Interviewer: What is the target, and where does the binder sit on it?

Designer: It is a sulfurtransferase of the TusA family from Cyanobacteriota. The site is mostly helical, a hydrophobic strip bordered by charged side chains, with a loop alongside. The binder is a nanobody of 121 residues. All structures and binding effects here are computed predictions rather than measurements.

Interviewer: The target sequence is: MPNPDLDLRGVPCPLSFVRAKLYLEQVPTGTQTVLWVDLGEPVEQVPHSLRTDGYGVAVTPAVDYGVLTVQKS

The starting nanobody is: QVQLVESGGGLVQAGGSLRLSCAASGRDISDDDMGWFRQAPGKEREFVAVVGKRGRYTDYAHSVKGRFTISRDNAKNTVYLQMNSLKPEDTAVYYCAVLPDLYNPRSSVYWGQGTQVTVSS

This is the structural model for those sequences.
């Protein structure tokens, strides 16, 4: 698997989704961004938080973390 | 050594306003993303607001949008939270934080010691 654009493994909520938002603010509209997050609370809360902000988020499980593919439209 | 000292908390009636201040020392925060978080008794710390390095980007928890405003004054090395239309559910200890650098994977959050905000009905 290639490296993510932002690796948030080891980062608990609420810092996980705050860091995701700060990163995504800087990316160009129309891009896809790949994030890695821990299983458990982050893999549920980060997509929820980003979707509330209008991002498209697809969640794909890896062995022991979540892969978030985030669309900034 | 980074130190963050929050002030401006207190007891206020519902509908009232408070302005929290977070004075930083030991670090020039002008190049840091800064945030406010809060923790009510028996609950986990939750996000309240964030302001980007140059003050152009701000974001808020849904529960405080339209009522709270985060700002920064880099000349004073200070971050503020203006809280209007306060509700009893805003009662919490409010913490200022220096957020981790996005491009340094070893970057840590630095927390203040917090200031109590109590909103009575």
């Amino acid at each position: 698997m290639p490296n993510p654009d932002l690796d948030l493994r080891g980062v608990p909520c609420p810092l996980s989704f705050v860091r995701a938002k700060l990163y995504l603010e800087q990316v160009p509209t129309g891009t896809q961004t790949v994030l890695w997050v821990d299983l458990g609370e982050p893999v549920e809360q980060v997509p929820h938080s980003l979707r509330t902000d209008g991002y498209g988020v697809a969640v794909t499980p890896a062995v022991d973390y979540g892969v978030l593919t985030v669309q900034k439209s | 050594q980074v130190q963050l000292v929050e002030s401006g908390g207190g007891l206020v009636q519902a509908g009232g306003s408070l302005r929290l201040s977070c004075a930083a020392s030991g670090r020039d925060i002008s190049d840091d993303d800064m945030g406010w978080f809060r923790q009510a008794p028996g609950k986990e710390r939750e996000f309240v607001a964030v302001v980007g390095k140059r003050g152009r980007y701000t974001d808020y928890a849904h529960s405080v949008k339209g009522r709270f405003t985060i700002s920064r004054d880099n000349a004073k090395n200070t971050v503020y939270l203006q809280m209007n239309s306060l509700k009893p559910e805003d009662t919490a200890v409010y913490y200022c934080a220096v957020l981790p650098d996005l491009y340094n994977p070893r970057s840590s959050v630095y927390w203040g010691q917090g200031t109590q905000v109590t909103v009575s009905s």

How do they meet?

Designer: Numbering runs sequentially along each chain, not by an antibody scheme. The binder's framework residues F37 and F47 cover target P14, L15, F17 and V18, while all three binding loops, the CDRs, converge on target L22. Each variant is made from the best design so far, the template.

Interviewer: Take D33Y/Y103W/V109I. In CDR1, D33 rests on target L22; in CDR3, Y103 grazes target Q26 and V109 lies against L15. Is this variant a downgrade?

Designer: Yes, a large predicted downgrade. No reliable binding pose emerges, so there are no new contacts to interpret. All three side chains grow, and crowding is one possible cause.

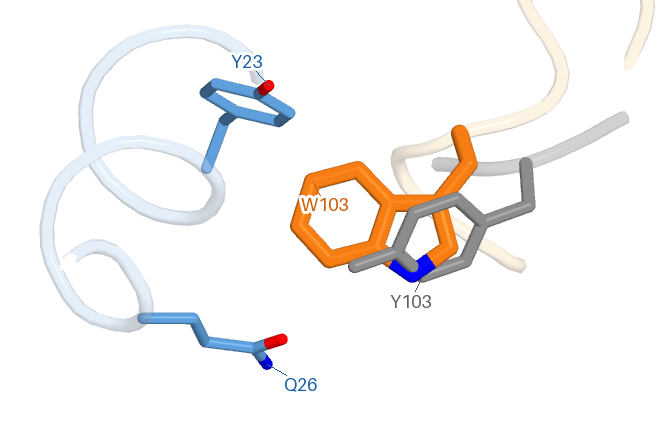
Y103W near target Y23 and Q26, with the old side chain gray, the new one orange and target residues blue. In every panel, a dashed line is a polar contact in that particular model; only those that persist from model to model count as bonds in the text.

Interviewer: D33R/Y57H/D59P changes D33 and two CDR2 residues: Y57, against target L22 and E25, and D59, which forms a salt bridge with target K21. Is the binder improved?

Designer: It appears not; predicted binding worsens sharply, and the binder's placement is uncertain. Proline cannot keep the salt bridge and may distort the backbone, though the other mutations could share the blame.

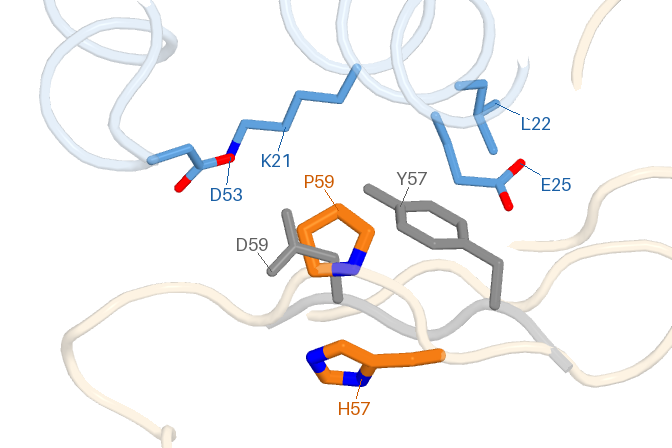
Y57H/D59P overlaid on the template's pose, with target K21, L22, E25 and D53.

Interviewer: Y57N/L102T alters Y57 along with CDR3's L102, which leans on target L22 and Y23. True or false: it strengthens binding.

Designer: False; binding is predicted to get much weaker, with no dependable pose. Two small polar side chains probably cover target L22 poorly.

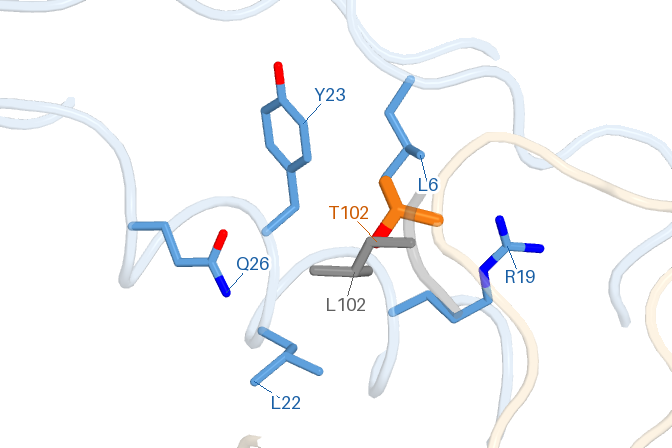
L102T with target L6, R19, L22, Y23 and Q26.

Interviewer: V50 in CDR2 sits on target V18 and L22, and Y103 skims target Q26. True or false: V50W/Y103G would cost some binding.

Designer: True, a great deal is lost in the prediction, and no clear arrangement is found. Tryptophan may not fit where valine does, and glycine may make CDR3 too flexible.

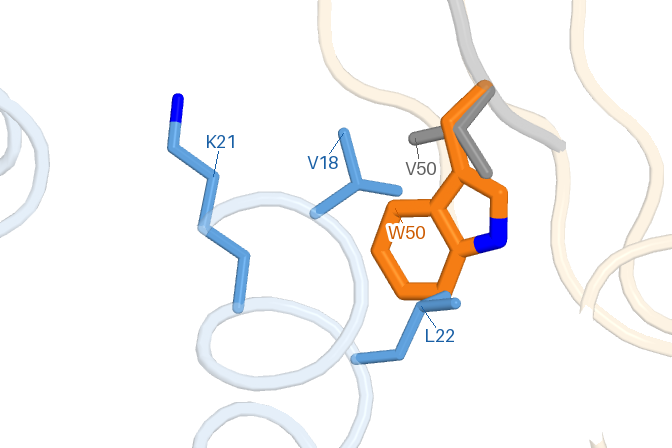
V50W overlaid on the template's pose, with target V18, K21 and L22.

Interviewer: L99A/L102Q/Y103L lies wholly in CDR3. L99 lightly touches target L15, V18 and L22, while the other two positions face L22, Y23 and Q26. What's the binding outcome?

Designer: A large predicted reduction, again without a trustworthy pose. Shortening one leucine and making another polar plausibly strips away too much hydrophobic surface.

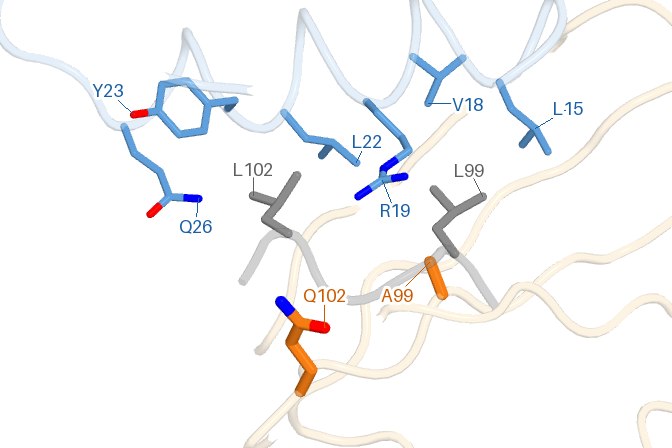
L99A/L102Q overlaid on the template's pose, with target L15, V18, R19, L22, Y23 and Q26.

Interviewer: In CDR3, D101 only brushes target R19, as Y103 does Q26. Should D101L/Y103W count as a downgrade?

Designer: No, it is modelled as essentially a lateral move. Neither new side chain keeps a steady contact with the target, which suggests that these positions contribute little here. The starting design remains the template.

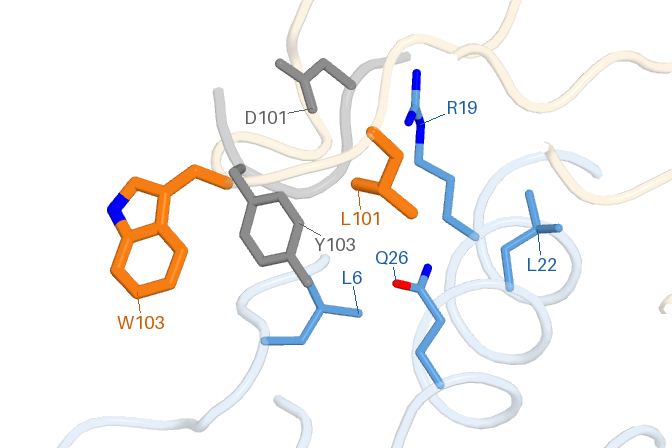
D101L/Y103W with target L6, R19, L22 and Q26.

Interviewer: Y57M/D59N replaces the ring against target L22 and E25 and the acid paired with target K21. Does that improve the binder?

Designer: It appears not; computed binding is far worse, and the pose is unresolved. Methionine lacks the flat ring and asparagine lacks the charge, so either loss could matter.

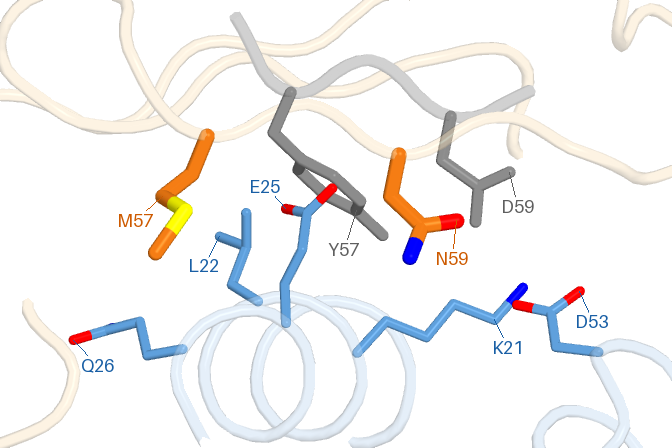
Y57M/D59N with target K21, L22, E25, Q26 and D53.

Interviewer: G52 in CDR2 has no stable target contact, while Y57 lies on target L22 and E25. True or false: G52S/Y57F strengthens binding.

Designer: True, predicted binding improves, and this becomes the template. F57 keeps both contacts, so the hydroxyl seems dispensable. S52 just reaches target L22 and may steady the loop, being less flexible than glycine. Their contributions cannot be separated.

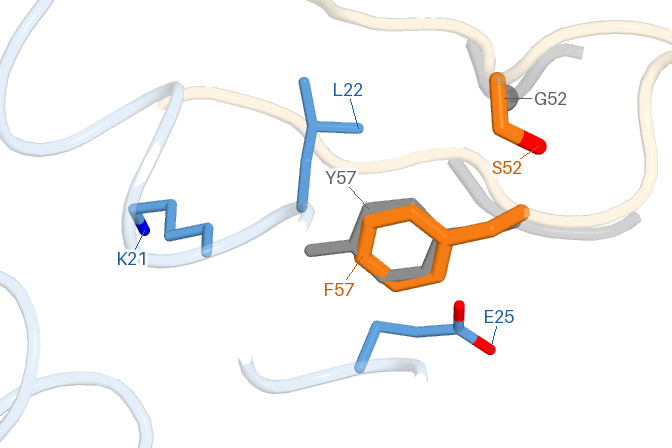
G52S/Y57F with target K21, L22 and E25.

Interviewer: D59 pairs with target K21 but also sits near the like-charged target D53. L102 now contacts target R19, L22 and Y23. True or false: D59I/L102E would cost binding.

Designer: True, predicted binding drops. I59 lies against target K21, L22 and E25 but forms no salt bridge. E102 only grazes target R19 and Q26, and the binder's P100 comes away from R19. The new packing apparently cannot repay the lost charge pair and hydrophobic cover.

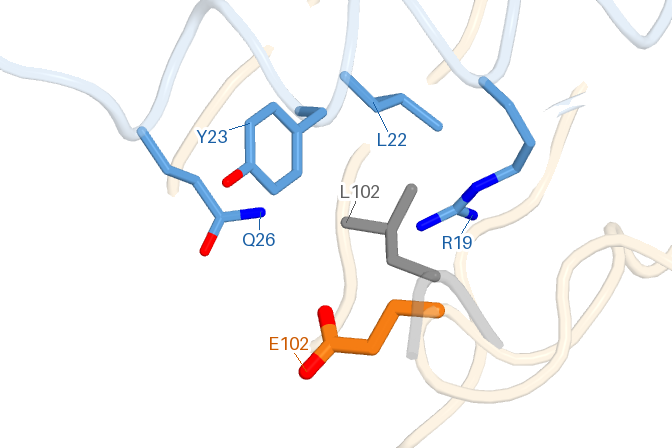
L102E with target R19, L22, Y23 and Q26.

Interviewer: F57 rests on target L22 and E25, and V109 on target L15. What is the outcome of F57H/V109Y?

Designer: A steep reduction in expected binding. H57 scarcely reaches its partners, while Y109 contacts target P12 and L15. Other contacts shift: the binder's D33 gains a salt bridge to target R19, but D59 nears the acidic target E25, and L102 and Y103 lose their packing on target L22 and Y23. The smaller, more polar ring at 57, the bulk at 109, or both may unseat the binder.

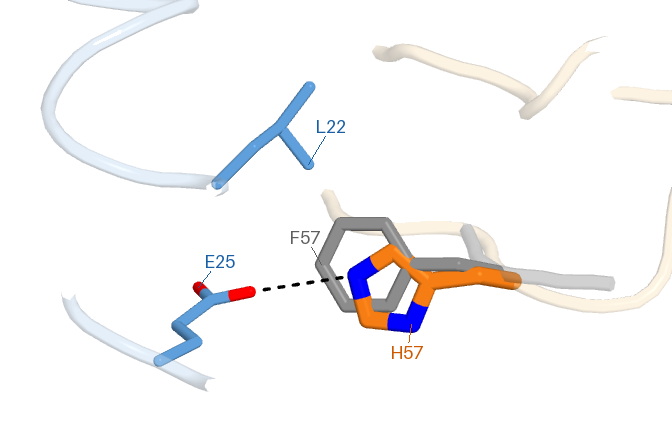
F57H with target L22 and E25, the template overlaid on the variant's pose.

Interviewer: D33 lies against target L22, and L99 makes only glancing contact with target L15, V18 and L22. Is D33A/L99I a downgrade?

Designer: No, a large predicted upgrade, and the new template. A33 keeps the contact with target L22, and I99 settles against L15 and R19. The binder's F57 also reaches target K21, and P100 trades packing on R19 for a backbone hydrogen bond, though Y103 leaves target Y23. Alanine probably spares the cost of burying a charge beside a leucine, and isoleucine's earlier branch may fit the helix better.

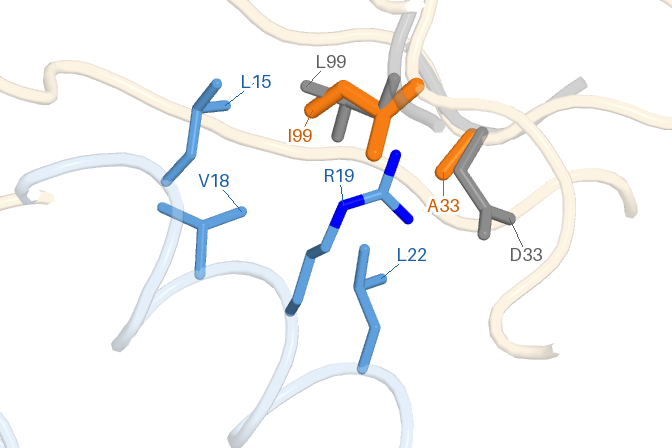
D33A/L99I with target L15, V18, R19 and L22.

Interviewer: R54 in CDR2 makes no lasting contact, and L102 now rests on target R19. Is the binder improved by R54T/L102I?

Designer: It appears not; predicted binding hardly changes. T54 stays off the target, I102 brushes target L6, and the binder's S107 gains a backbone hydrogen bond to target R19. The gain and the lost packing may cancel.

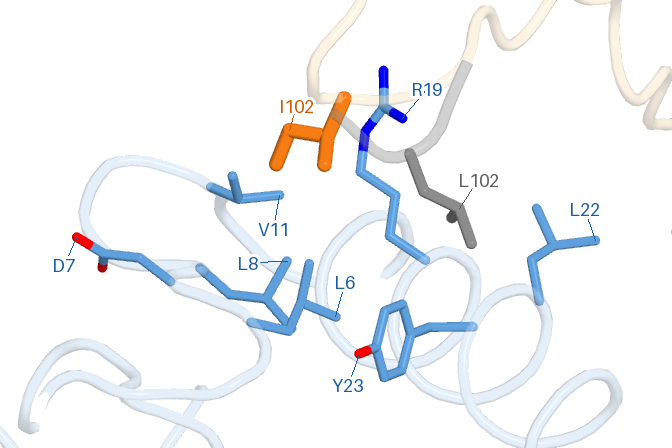
L102I with target L6, D7, L8, V11, R19, L22 and Y23.

Interviewer: M34A/L102I changes that same leucine on target R19, plus a CDR1 residue with no steady target contact. True or false: it strengthens binding.

Designer: False; computed binding is essentially unchanged, so the template stays. A34 makes no steady contact, and I102 now lies on target L22 and Q26. The binder's Y103 meets target Y23 and hydrogen bonds to Q26, and P105 reaches target L6. However, I99 and P100 both let go of target R19, which may offset those gains.

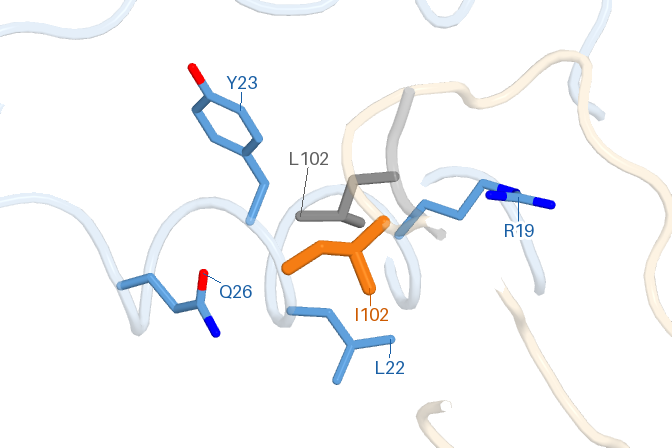
L102I with target R19, L22, Y23 and Q26.

Interviewer: S52G/I99L restores two starting residues. S52 grazes target L22, and I99 sits against L15 and R19. True or false: this costs binding.

Designer: True, the prediction is weaker. G52 loses its contact, and L99 only skims target L15, V18, R19 and L22. The binder's F57 and L102 release target K21 and R19, although R106 gains a salt bridge to target D7. Since A33 and F57 are still present, S52, I99 or both appear to matter in their own right.

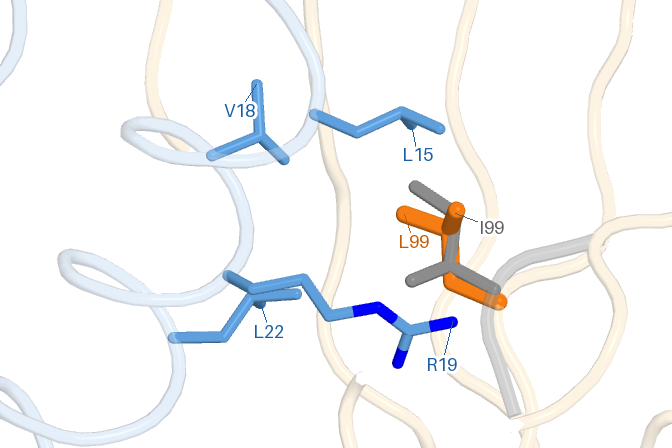
I99L with target L15, V18, R19 and L22.

Interviewer: D28 in CDR1 and S108 in CDR3 have no steady target contacts, and L102 leans on target R19. What's the outcome of D28T/L102I/S108P?

Designer: A predicted improvement, carried forward as the template. I102 lies on target L22 and Q26, while the binder's I99, Y103 and P105 gain contacts with target L22, Y23 and L6, respectively. T28 and P108 stay off the target. Because the other L102I variants make no headway, that mutation alone may not explain the gain. Proline could help hold CDR3 in shape, but the contacts do not settle it.

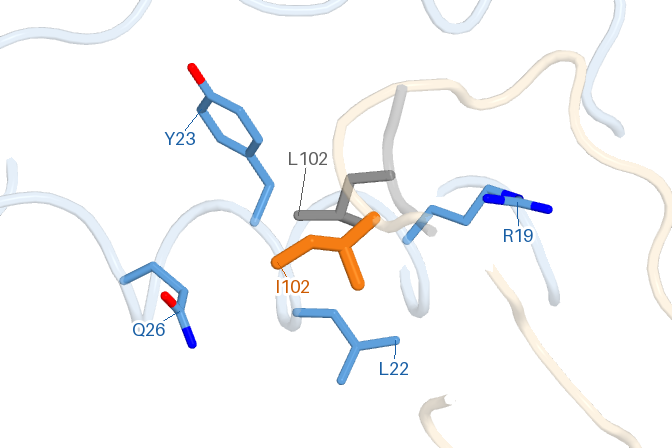
L102I beside target R19, L22, Y23 and Q26.

Interviewer: I99 now contacts target R19 and L22, I102 covers target L22 and Q26, and P105 sits on the target loop at L6 and L8. Should I99L/I102K/P105Q be considered a downgrade?

Designer: Yes, a severe one in the prediction. All three keep only faint contacts: L99 with target L15, V18 and L22, K102 with R19, and Q105 with D7, L8 and V11. CDR3 probably loses its hydrophobic grip, and lysine beside an arginine may add repulsion.

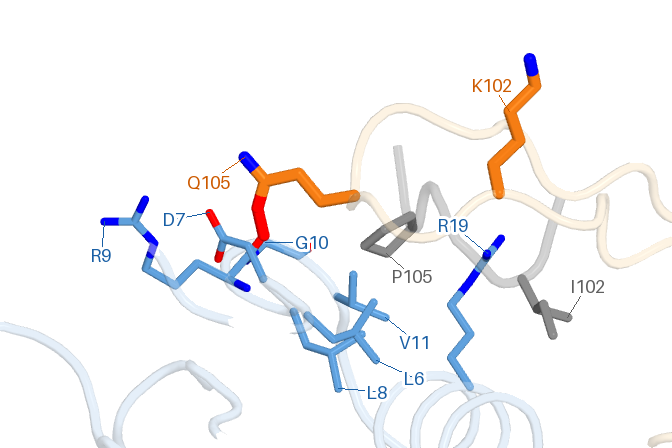
I102K/P105Q with target L6, D7, L8, R9, G10, V11 and R19.

Interviewer: S52 lightly touches target L22, and I99 rests on R19 and L22. Is the binder improved by S52G/I99Y?

Designer: It appears not; modelled binding worsens greatly. G52 still grazes target L22, and Y99 spreads across L15, V18, R19 and L22, while the binder's F57 loses target K21. The contacts alone do not explain so large a drop. Tyrosine may be too bulky, or glycine may loosen CDR2.

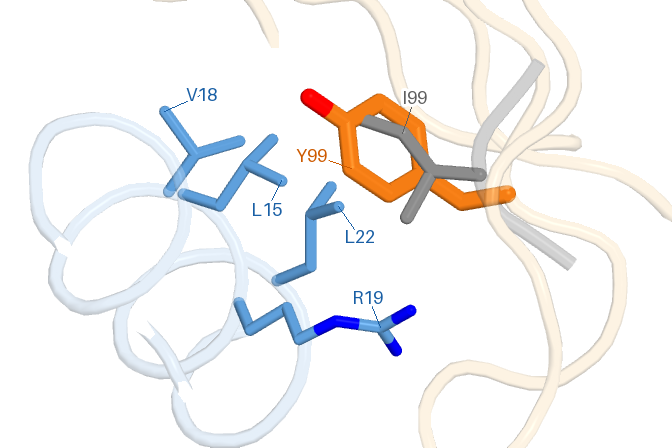
I99Y with target L15, V18, R19 and L22.

Interviewer: Which design comes out best overall?

Designer: The one carrying D28T/D33A/G52S/Y57F/L99I/L102I/S108P. It is predicted to bind far better than the start, with a confidently modelled interface.

Its sequence is: QVQLVESGGGLVQAGGSLRLSCAASGRTISDDAMGWFRQAPGKEREFVAVVSKRGRFTDYAHSVKGRFTISRDNAKNTVYLQMNSLKPEDTAVYYCAVIPDIYNPRSPVYWGQGTQVTVSS

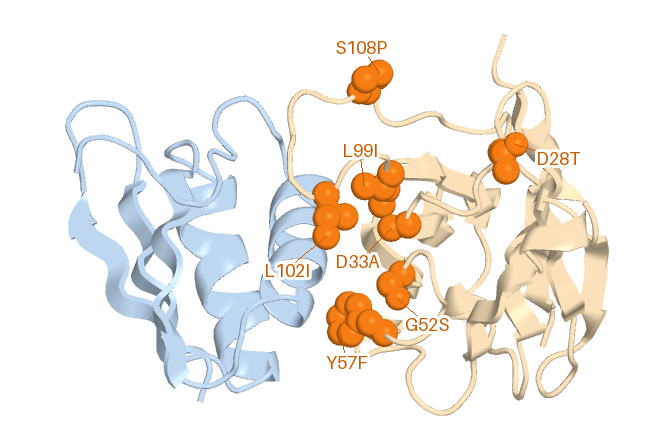
The whole final complex, with the target pale blue, the binder pale orange and side chains that differ from the start as orange spheres.

Interviewer: What does this target want from a binder?

Designer: The predictions favor close hydrophobic cover of target L15, V18 and L22. The binder's F37, F47, V50, V109 and W111 cover the first two between them. Around target L22, the favored set is a small uncharged residue at binder position 33, valine at 50, serine at 52, phenylalanine at 57 and isoleucines at 99 and 102.

At the edges, they favor keeping the binder's acidic D59 opposite target K21, and P105 against target L6 and L8. The best model also pairs the binder's R106 with target D7 and has a backbone hydrogen bond between S107 and target R19, though no variant tests those positions.

They disfavor replacing the benzene ring at 57, putting polar or charged residues at 102, and placing large aromatics at 33, 50, 99 or 109. Every variant combines mutations, so these preferences are inferred from groups, but together they point to snug nonpolar packing in the middle and matched charges at the rim.